Mutating a minibinder against a PilT domain protein

The target was a PilT protein domain protein from the Microgenomates group. Its site was a mostly helical surface with adjoining loops, mixing aromatic side chains with charged and polar ones. The binder was a helical miniprotein of 86 residues.

Target sequence: MTNIVLDASLAAKWYLRDESDAQTADAIFYDYENDYVQIYFPPLAIYELGNILFTANLRKRITKPDGEKSFKNFIQHPFEYKIPPYANALQLSYRLNITFYDAAYIVLADELKCSFYTGDEKLYKKVKKDFDFIYYLEQYSPRYPSDLK

Starting binder: MRKLSPEELVEAARAYFFDYGNFSREEFERYKAYFRRERAEEAREGSSRSEALREAARKLRFLLQFVPLSPEEREEVEAVYEQLLQ

All structures and outcomes here were computed, with each mutation's effect inferred from how a predictive model rated the interface. Mutations always refer to the binder, and each candidate was built on and compared with the working design, the best one so far.

Candidate 1. N22A changed a binder loop asparagine that grazed target Q76. Predicted affinity was higher than for the starting design. Alanine made no lasting contact, but binder Y31 settled against target E33, and binder E51 hydrogen-bonded to target Y30. The benefit may have come from a small adjustment in fit. N22A was kept.

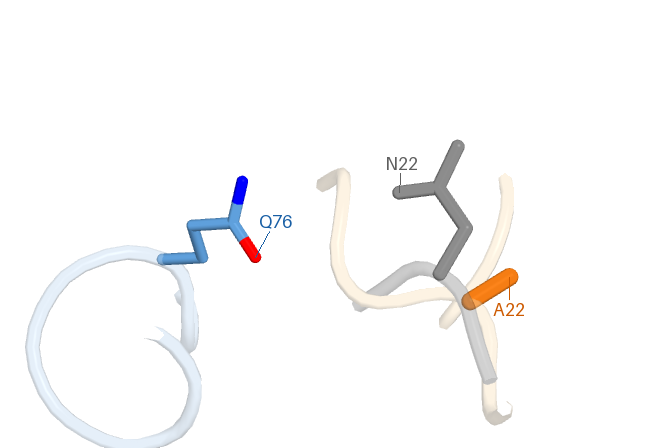
N22A beside target Q76, with the old side chain gray, the new one orange and target residues blue. In every panel, a dashed line is a polar contact in that particular model; the text goes by what most predictions agree on, which may be fewer bonds.

Candidate 2. E51L replaced a helix 3 glutamate that hydrogen-bonded to target Y30 and lay against Y30 and L148. The variant was predicted to perform worse than the working design. The model could not place it reliably. Leucine cannot hydrogen-bond to a tyrosine hydroxyl, which may have contributed.

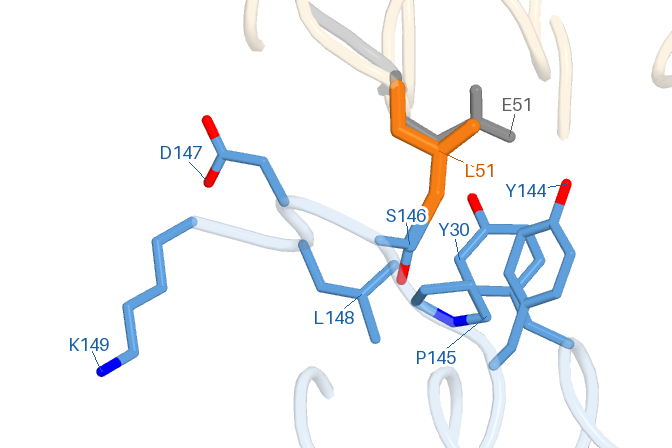
E51L with target Y30 and the stretch from Y144 to K149.

Candidate 3. K32L altered a helix 2 lysine that rested against target E33 and D35 and formed a salt bridge with D35. Predicted affinity decreased sharply, and no dependable binding geometry emerged. Putting a hydrocarbon beside these acids probably left their charge poorly compensated.

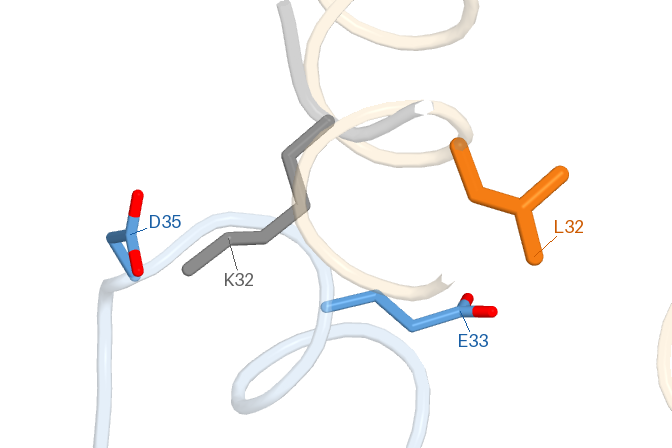
K32L laid onto the earlier design's pose, with target E33 and D35.

Candidate 4. R25Q changed a helix 2 arginine that paired with target E80, leaned on P78 and hydrogen-bonded to that proline's backbone. It seemed unfavorable to predicted binding, and the pose became uncertain. Glutamine is shorter and neutral, so losing the E80 salt bridge was a plausible cause.

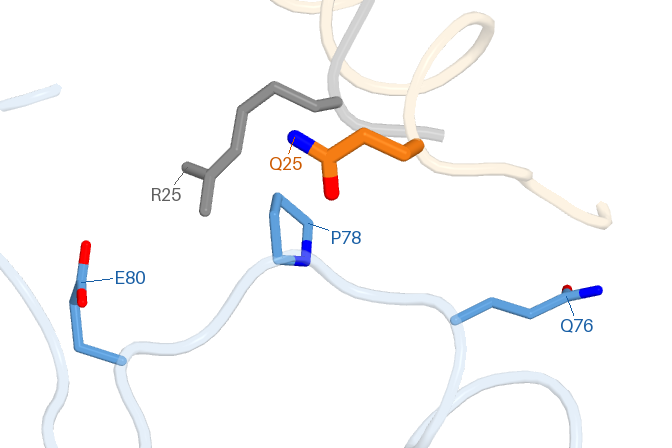
R25Q with target Q76, P78 and E80.

Candidate 5. E11Q+F18E changed two helix 1 residues. Binder E11 formed a salt bridge with target R17 but sat near the like-charged D26. Binder F18 lay against target Y15, F29 and N73, with its backbone hydrogen-bonded to N73. The predicted verdict was severe impairment, with no trustworthy pose. A carboxylate would suit that aromatic patch poorly, though the pairing left the blame unassigned.

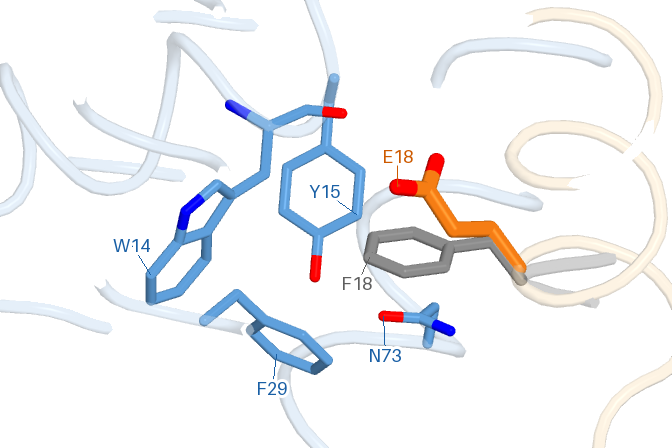
F18E laid onto the earlier design's pose, with target W14, Y15, F29 and N73.

Candidate 6. F35M swapped a helix 2 phenylalanine that had no persistent contact with the target. The model's verdict was a much improved binder. Methionine stayed clear of the target too, and binder E51 lost its hold on target Y30, so the contacts did not explain the gain. A flexible side chain might have eased the binder's own packing. F35M was carried forward.

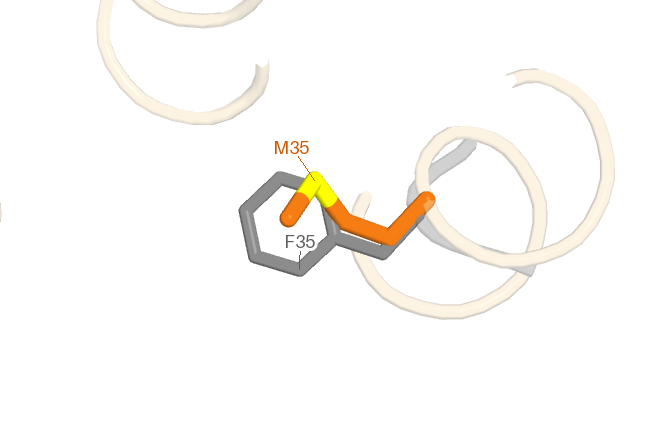
F35M, with no target residue close enough to be drawn.

Candidate 7. S24D changed a binder loop serine that just brushed target P78. Predicted affinity was far lower than the working design's, and the complex could not be modelled with confidence. So faint a contact explained little. Aspartate may have disturbed the loop or brought unwelcome charge toward an acidic part of the target.

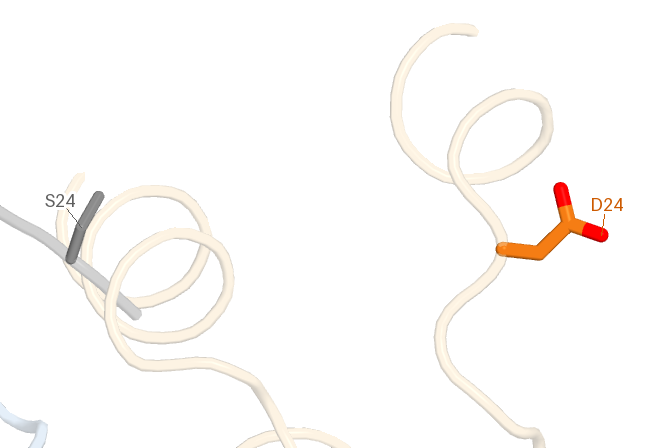
S24D laid onto the earlier design's pose, with no target residue close enough to be drawn.

Candidate 8. D19R reversed the charge of a helix 1 aspartate that by then only skimmed target K69. The variant was predicted to perform better than the working design. Arginine formed a salt bridge with target D66, and its backbone hydrogen-bonded to target N73. Binder R14 also switched from target W14 and R17 to a salt bridge with D26. Arginine's reach and the improved charge pairing probably helped, and D19R stayed.

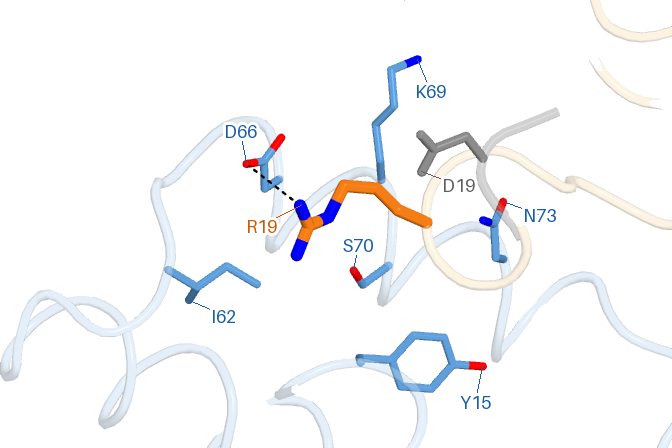
D19R with target Y15, I62, D66, K69, S70 and N73.

Candidate 9. R39Y replaced a helix 2 arginine that formed a salt bridge with target E33 and a hydrogen bond with N34. Modelled affinity decreased greatly, leaving no credible pose. A rigid, neutral ring was probably a poor substitute for a flexible cation on this acidic edge.

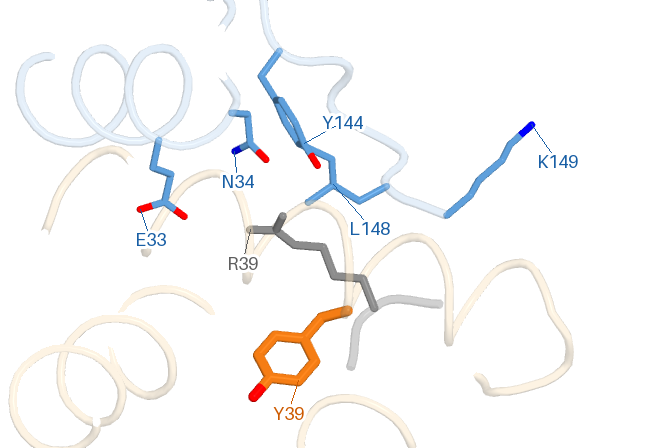
R39Y laid onto the earlier design's pose, with target E33, N34, Y144, L148 and K149.

Candidate 10. F23I changed a binder loop phenylalanine in light contact with target Q76, H77 and P78. It appeared strongly unfavorable to predicted binding. Isoleucine brushed the same residues, so the contacts offered no explanation. Its branching close to the backbone may have strained the loop.

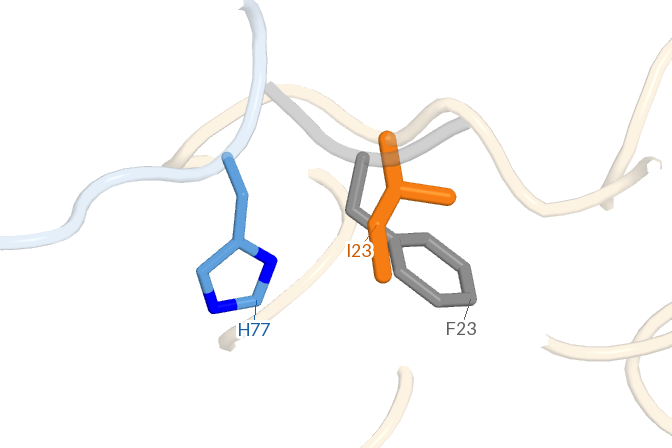
F23I beside target H77.

Candidate 11. K32Y returned to the binder lysine that touched target E33 and paired with D35. The predicted result was a large impairment. The new tyrosine lay against target Y32, E33 and P78 and hydrogen-bonded to H77, but the pose shifted. Binder F17 left target F29, and binder F18 moved from target W14 toward K69, S70 and N73. As with leucine, the missing positive charge was a likely culprit, and the new contacts did not make up for it.

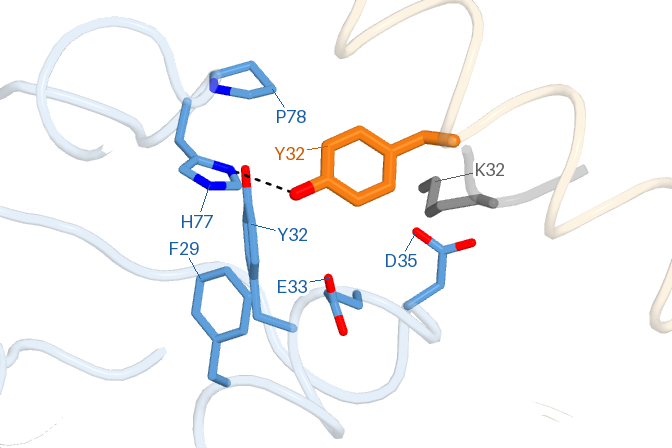
K32Y with target F29, Y32, E33, D35, H77 and P78.

Candidate 12. E51W changed the helix 3 glutamate, which at this stage rested on target L148. The computed verdict was an impaired binder. Tryptophan leaned on target K149 instead, and the backbone hydrogen bond from binder G21 to target N73 disappeared. Together with E51L, this suggested that hydrophobic side chains suited the position poorly.

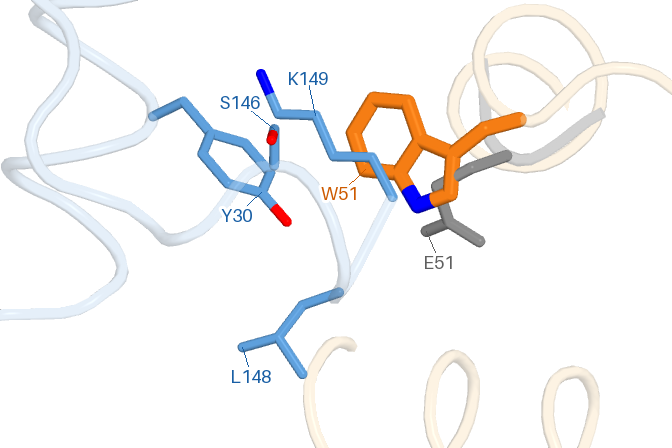
E51W with target Y30, S146, L148 and K149.

Candidate 13. A15K lengthened a helix 1 alanine that sat against target R17. Predicted affinity was similar to the working design's. Lysine kept that contact, and binder A22 came to touch target N73. The flexible chain could presumably hold its charge away from the arginine. A15K was not retained.

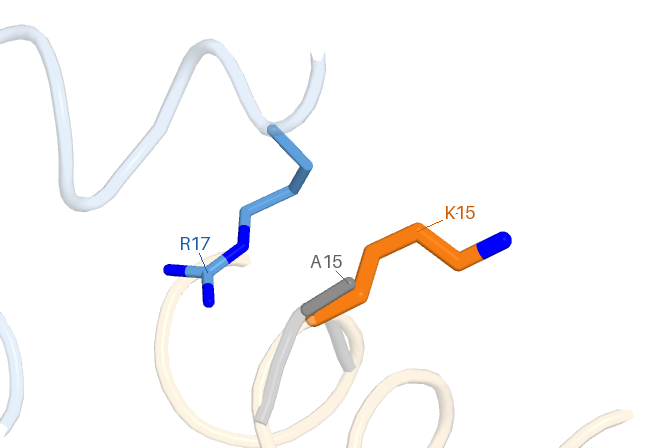
A15K beside target R17.

Candidate 14. F18N replaced the binder phenylalanine nestled against target W14, Y15 and F29, whose backbone hydrogen-bonded to N73. The variant was predicted to perform far worse. Asparagine kept the Y15 contact and the N73 bond, and added a hydrogen bond to the target W14 backbone, but neither it nor binder F17 stayed against target F29. A small polar group evidently could not replace the ring's packing, which also fitted the earlier result involving F18E.

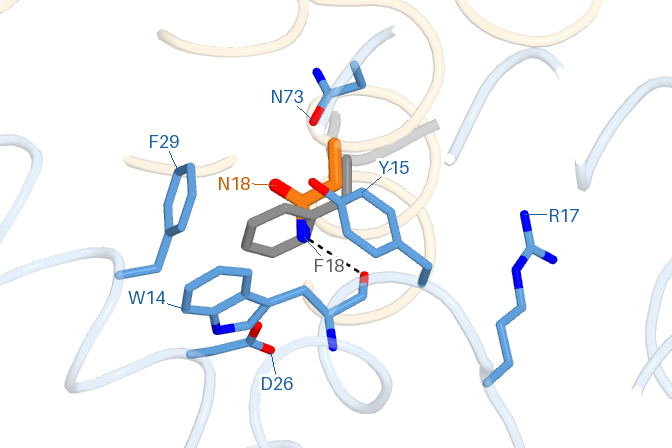
F18N with target W14, Y15, R17, D26, F29 and N73.

Candidate 15. E55K+K59L changed two helix 3 residues. Binder E55 lay on target Y30 near the like-charged E33, while binder K59 formed a salt bridge with E33. Predicted affinity decreased. The new lysine still touched Y30, but leucine made no stable contact, and binder R39 also lost its E33 pairing. Those lost salt bridges may have outweighed any relief of repulsion, though neither mutation was tested alone.

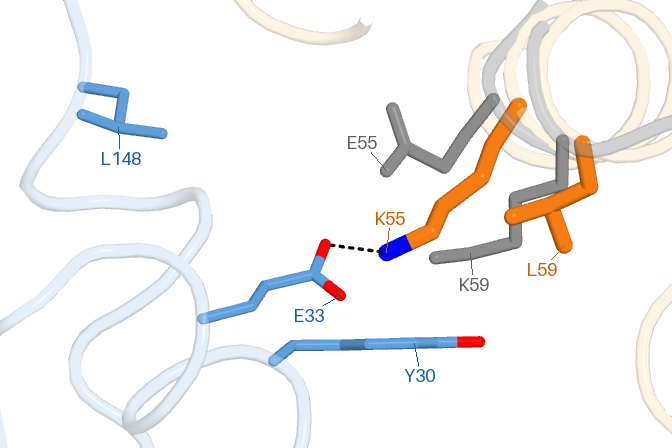
E55K+K59L with target Y30, E33 and L148.

Candidate 16. F23L+R39K changed the loop phenylalanine grazing target Q76, H77 and P78, and the arginine bonded to target E33 and N34. The pair seemed favorable to predicted binding. Leucine kept the light contacts, while lysine traded its predecessor's partners for a hydrogen bond to target Y144. Binder F17 gained a backbone hydrogen bond to target N73, binder R19 bonded to target S70, and binder A22 met target K72. Leucine branches farther out than isoleucine, and lysine keeps the charge that tyrosine lacked, which might explain the contrast with those variants. Neither could be credited alone, and both were kept.

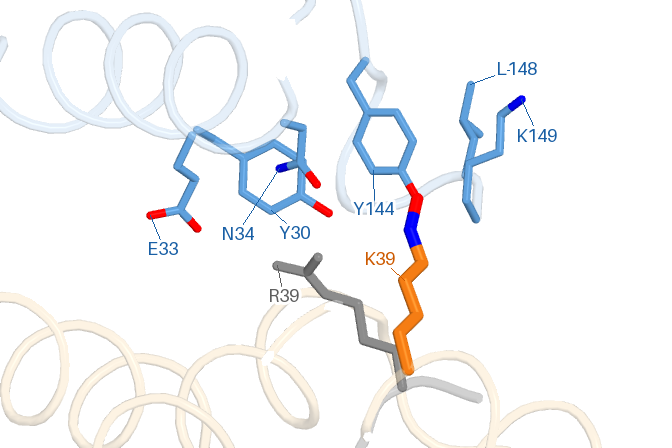
R39K with target Y30, E33, N34, Y144, L148 and K149.

Candidate 17. F28I+E51D changed a helix 2 ring lodged against target Y32, E33, H77 and P78, along with the glutamate that again hydrogen-bonded to target Y30. The forecast for binding was severe impairment, and the model found no convincing arrangement. Both replacements were smaller, so lost packing, lost reach or both could have been responsible.

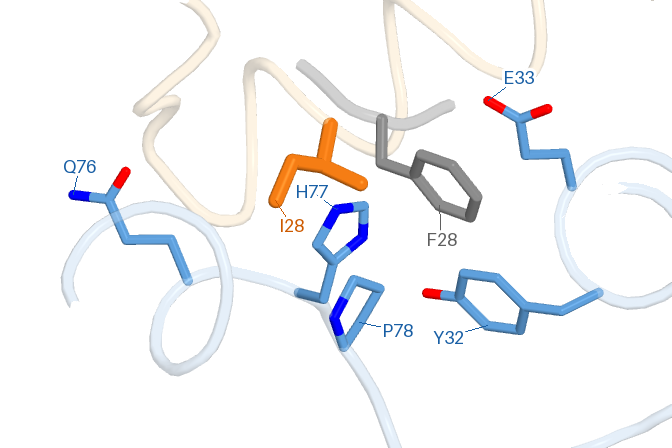
F28I with target Y32, E33, Q76, H77 and P78.

Candidate 18. Y31D+E51Q altered a helix 2 tyrosine that touched and hydrogen-bonded to target E33, plus the glutamate that did the same with target Y30. The predicted verdict was a greatly impaired binder, whose placement was unreliable. Aspartate would probably repel E33, but a cost from neutralizing binder E51 could not be excluded.

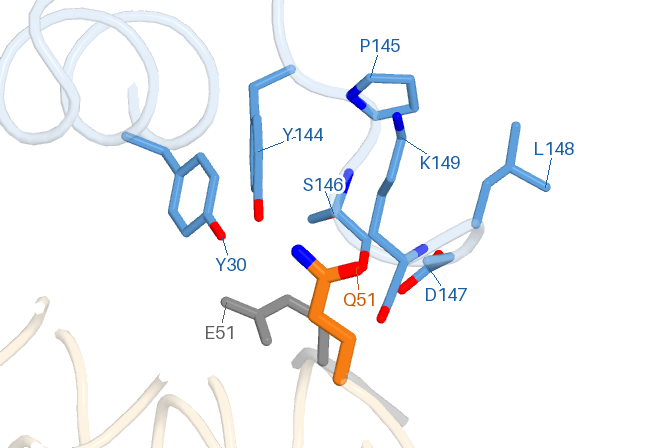
E51Q laid onto the earlier design's pose, with target Y30 and Y144 through K149.

Candidate 19. R14Y+A22N changed the helix 1 arginine paired with target D26 and the loop alanine against target K72 and N73. Predicted affinity was lower. Tyrosine touched D26 without a salt bridge. The restored asparagine touched N73 and hydrogen-bonded to target Q76, but binder F17 lost its backbone bond to N73. Either mutation could have hurt, although the result agreed with the earlier preference for alanine.

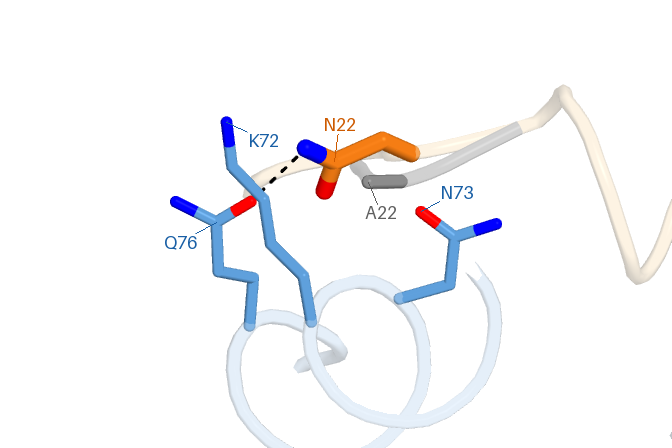
A22N with target K72, N73 and Q76.

The best design overall was candidate 16, carrying D19R+N22A+F23L+F35M+R39K. It was predicted to bind far better than the start, with a confidently modelled interface.

Final binder: MRKLSPEELVEAARAYFFRYGALSREEFERYKAYMRREKAEEAREGSSRSEALREAARKLRFLLQFVPLSPEEREEVEAVYEQLLQ

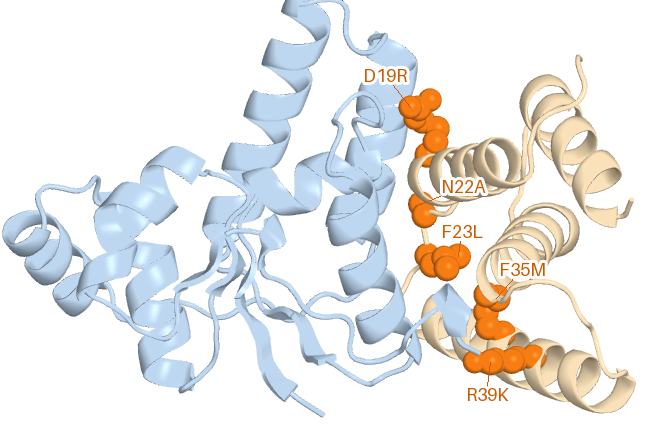
The final complex, with the target pale blue, the binder pale orange and side chains that differ from the start as orange spheres.

The predictions favored an aromatic center surrounded by matched charges. Binder F18 needed its ring against target W14, Y15 and F29, with the nearby binder backbone hydrogen-bonding to target N73. Positive side chains were favored at binder positions 19, 25 and 32, facing target D66, E80 and D35 respectively, and at 39, near target E33 and Y144. Binder R14, F28, Y31 and K59 also looked worth keeping, though they were only changed in paired mutations.

Elsewhere on the binder, the model preferred alanine at 22, methionine at 35 and glutamate at 51, and it accepted lysine at 15 and, alongside R39K, leucine at 23. It disfavored polar replacements for F18, neutral residues in place of the charge-paired lysines and arginines, hydrophobic residues at 51, and isoleucine at 23 or aspartate at 24 in the loop.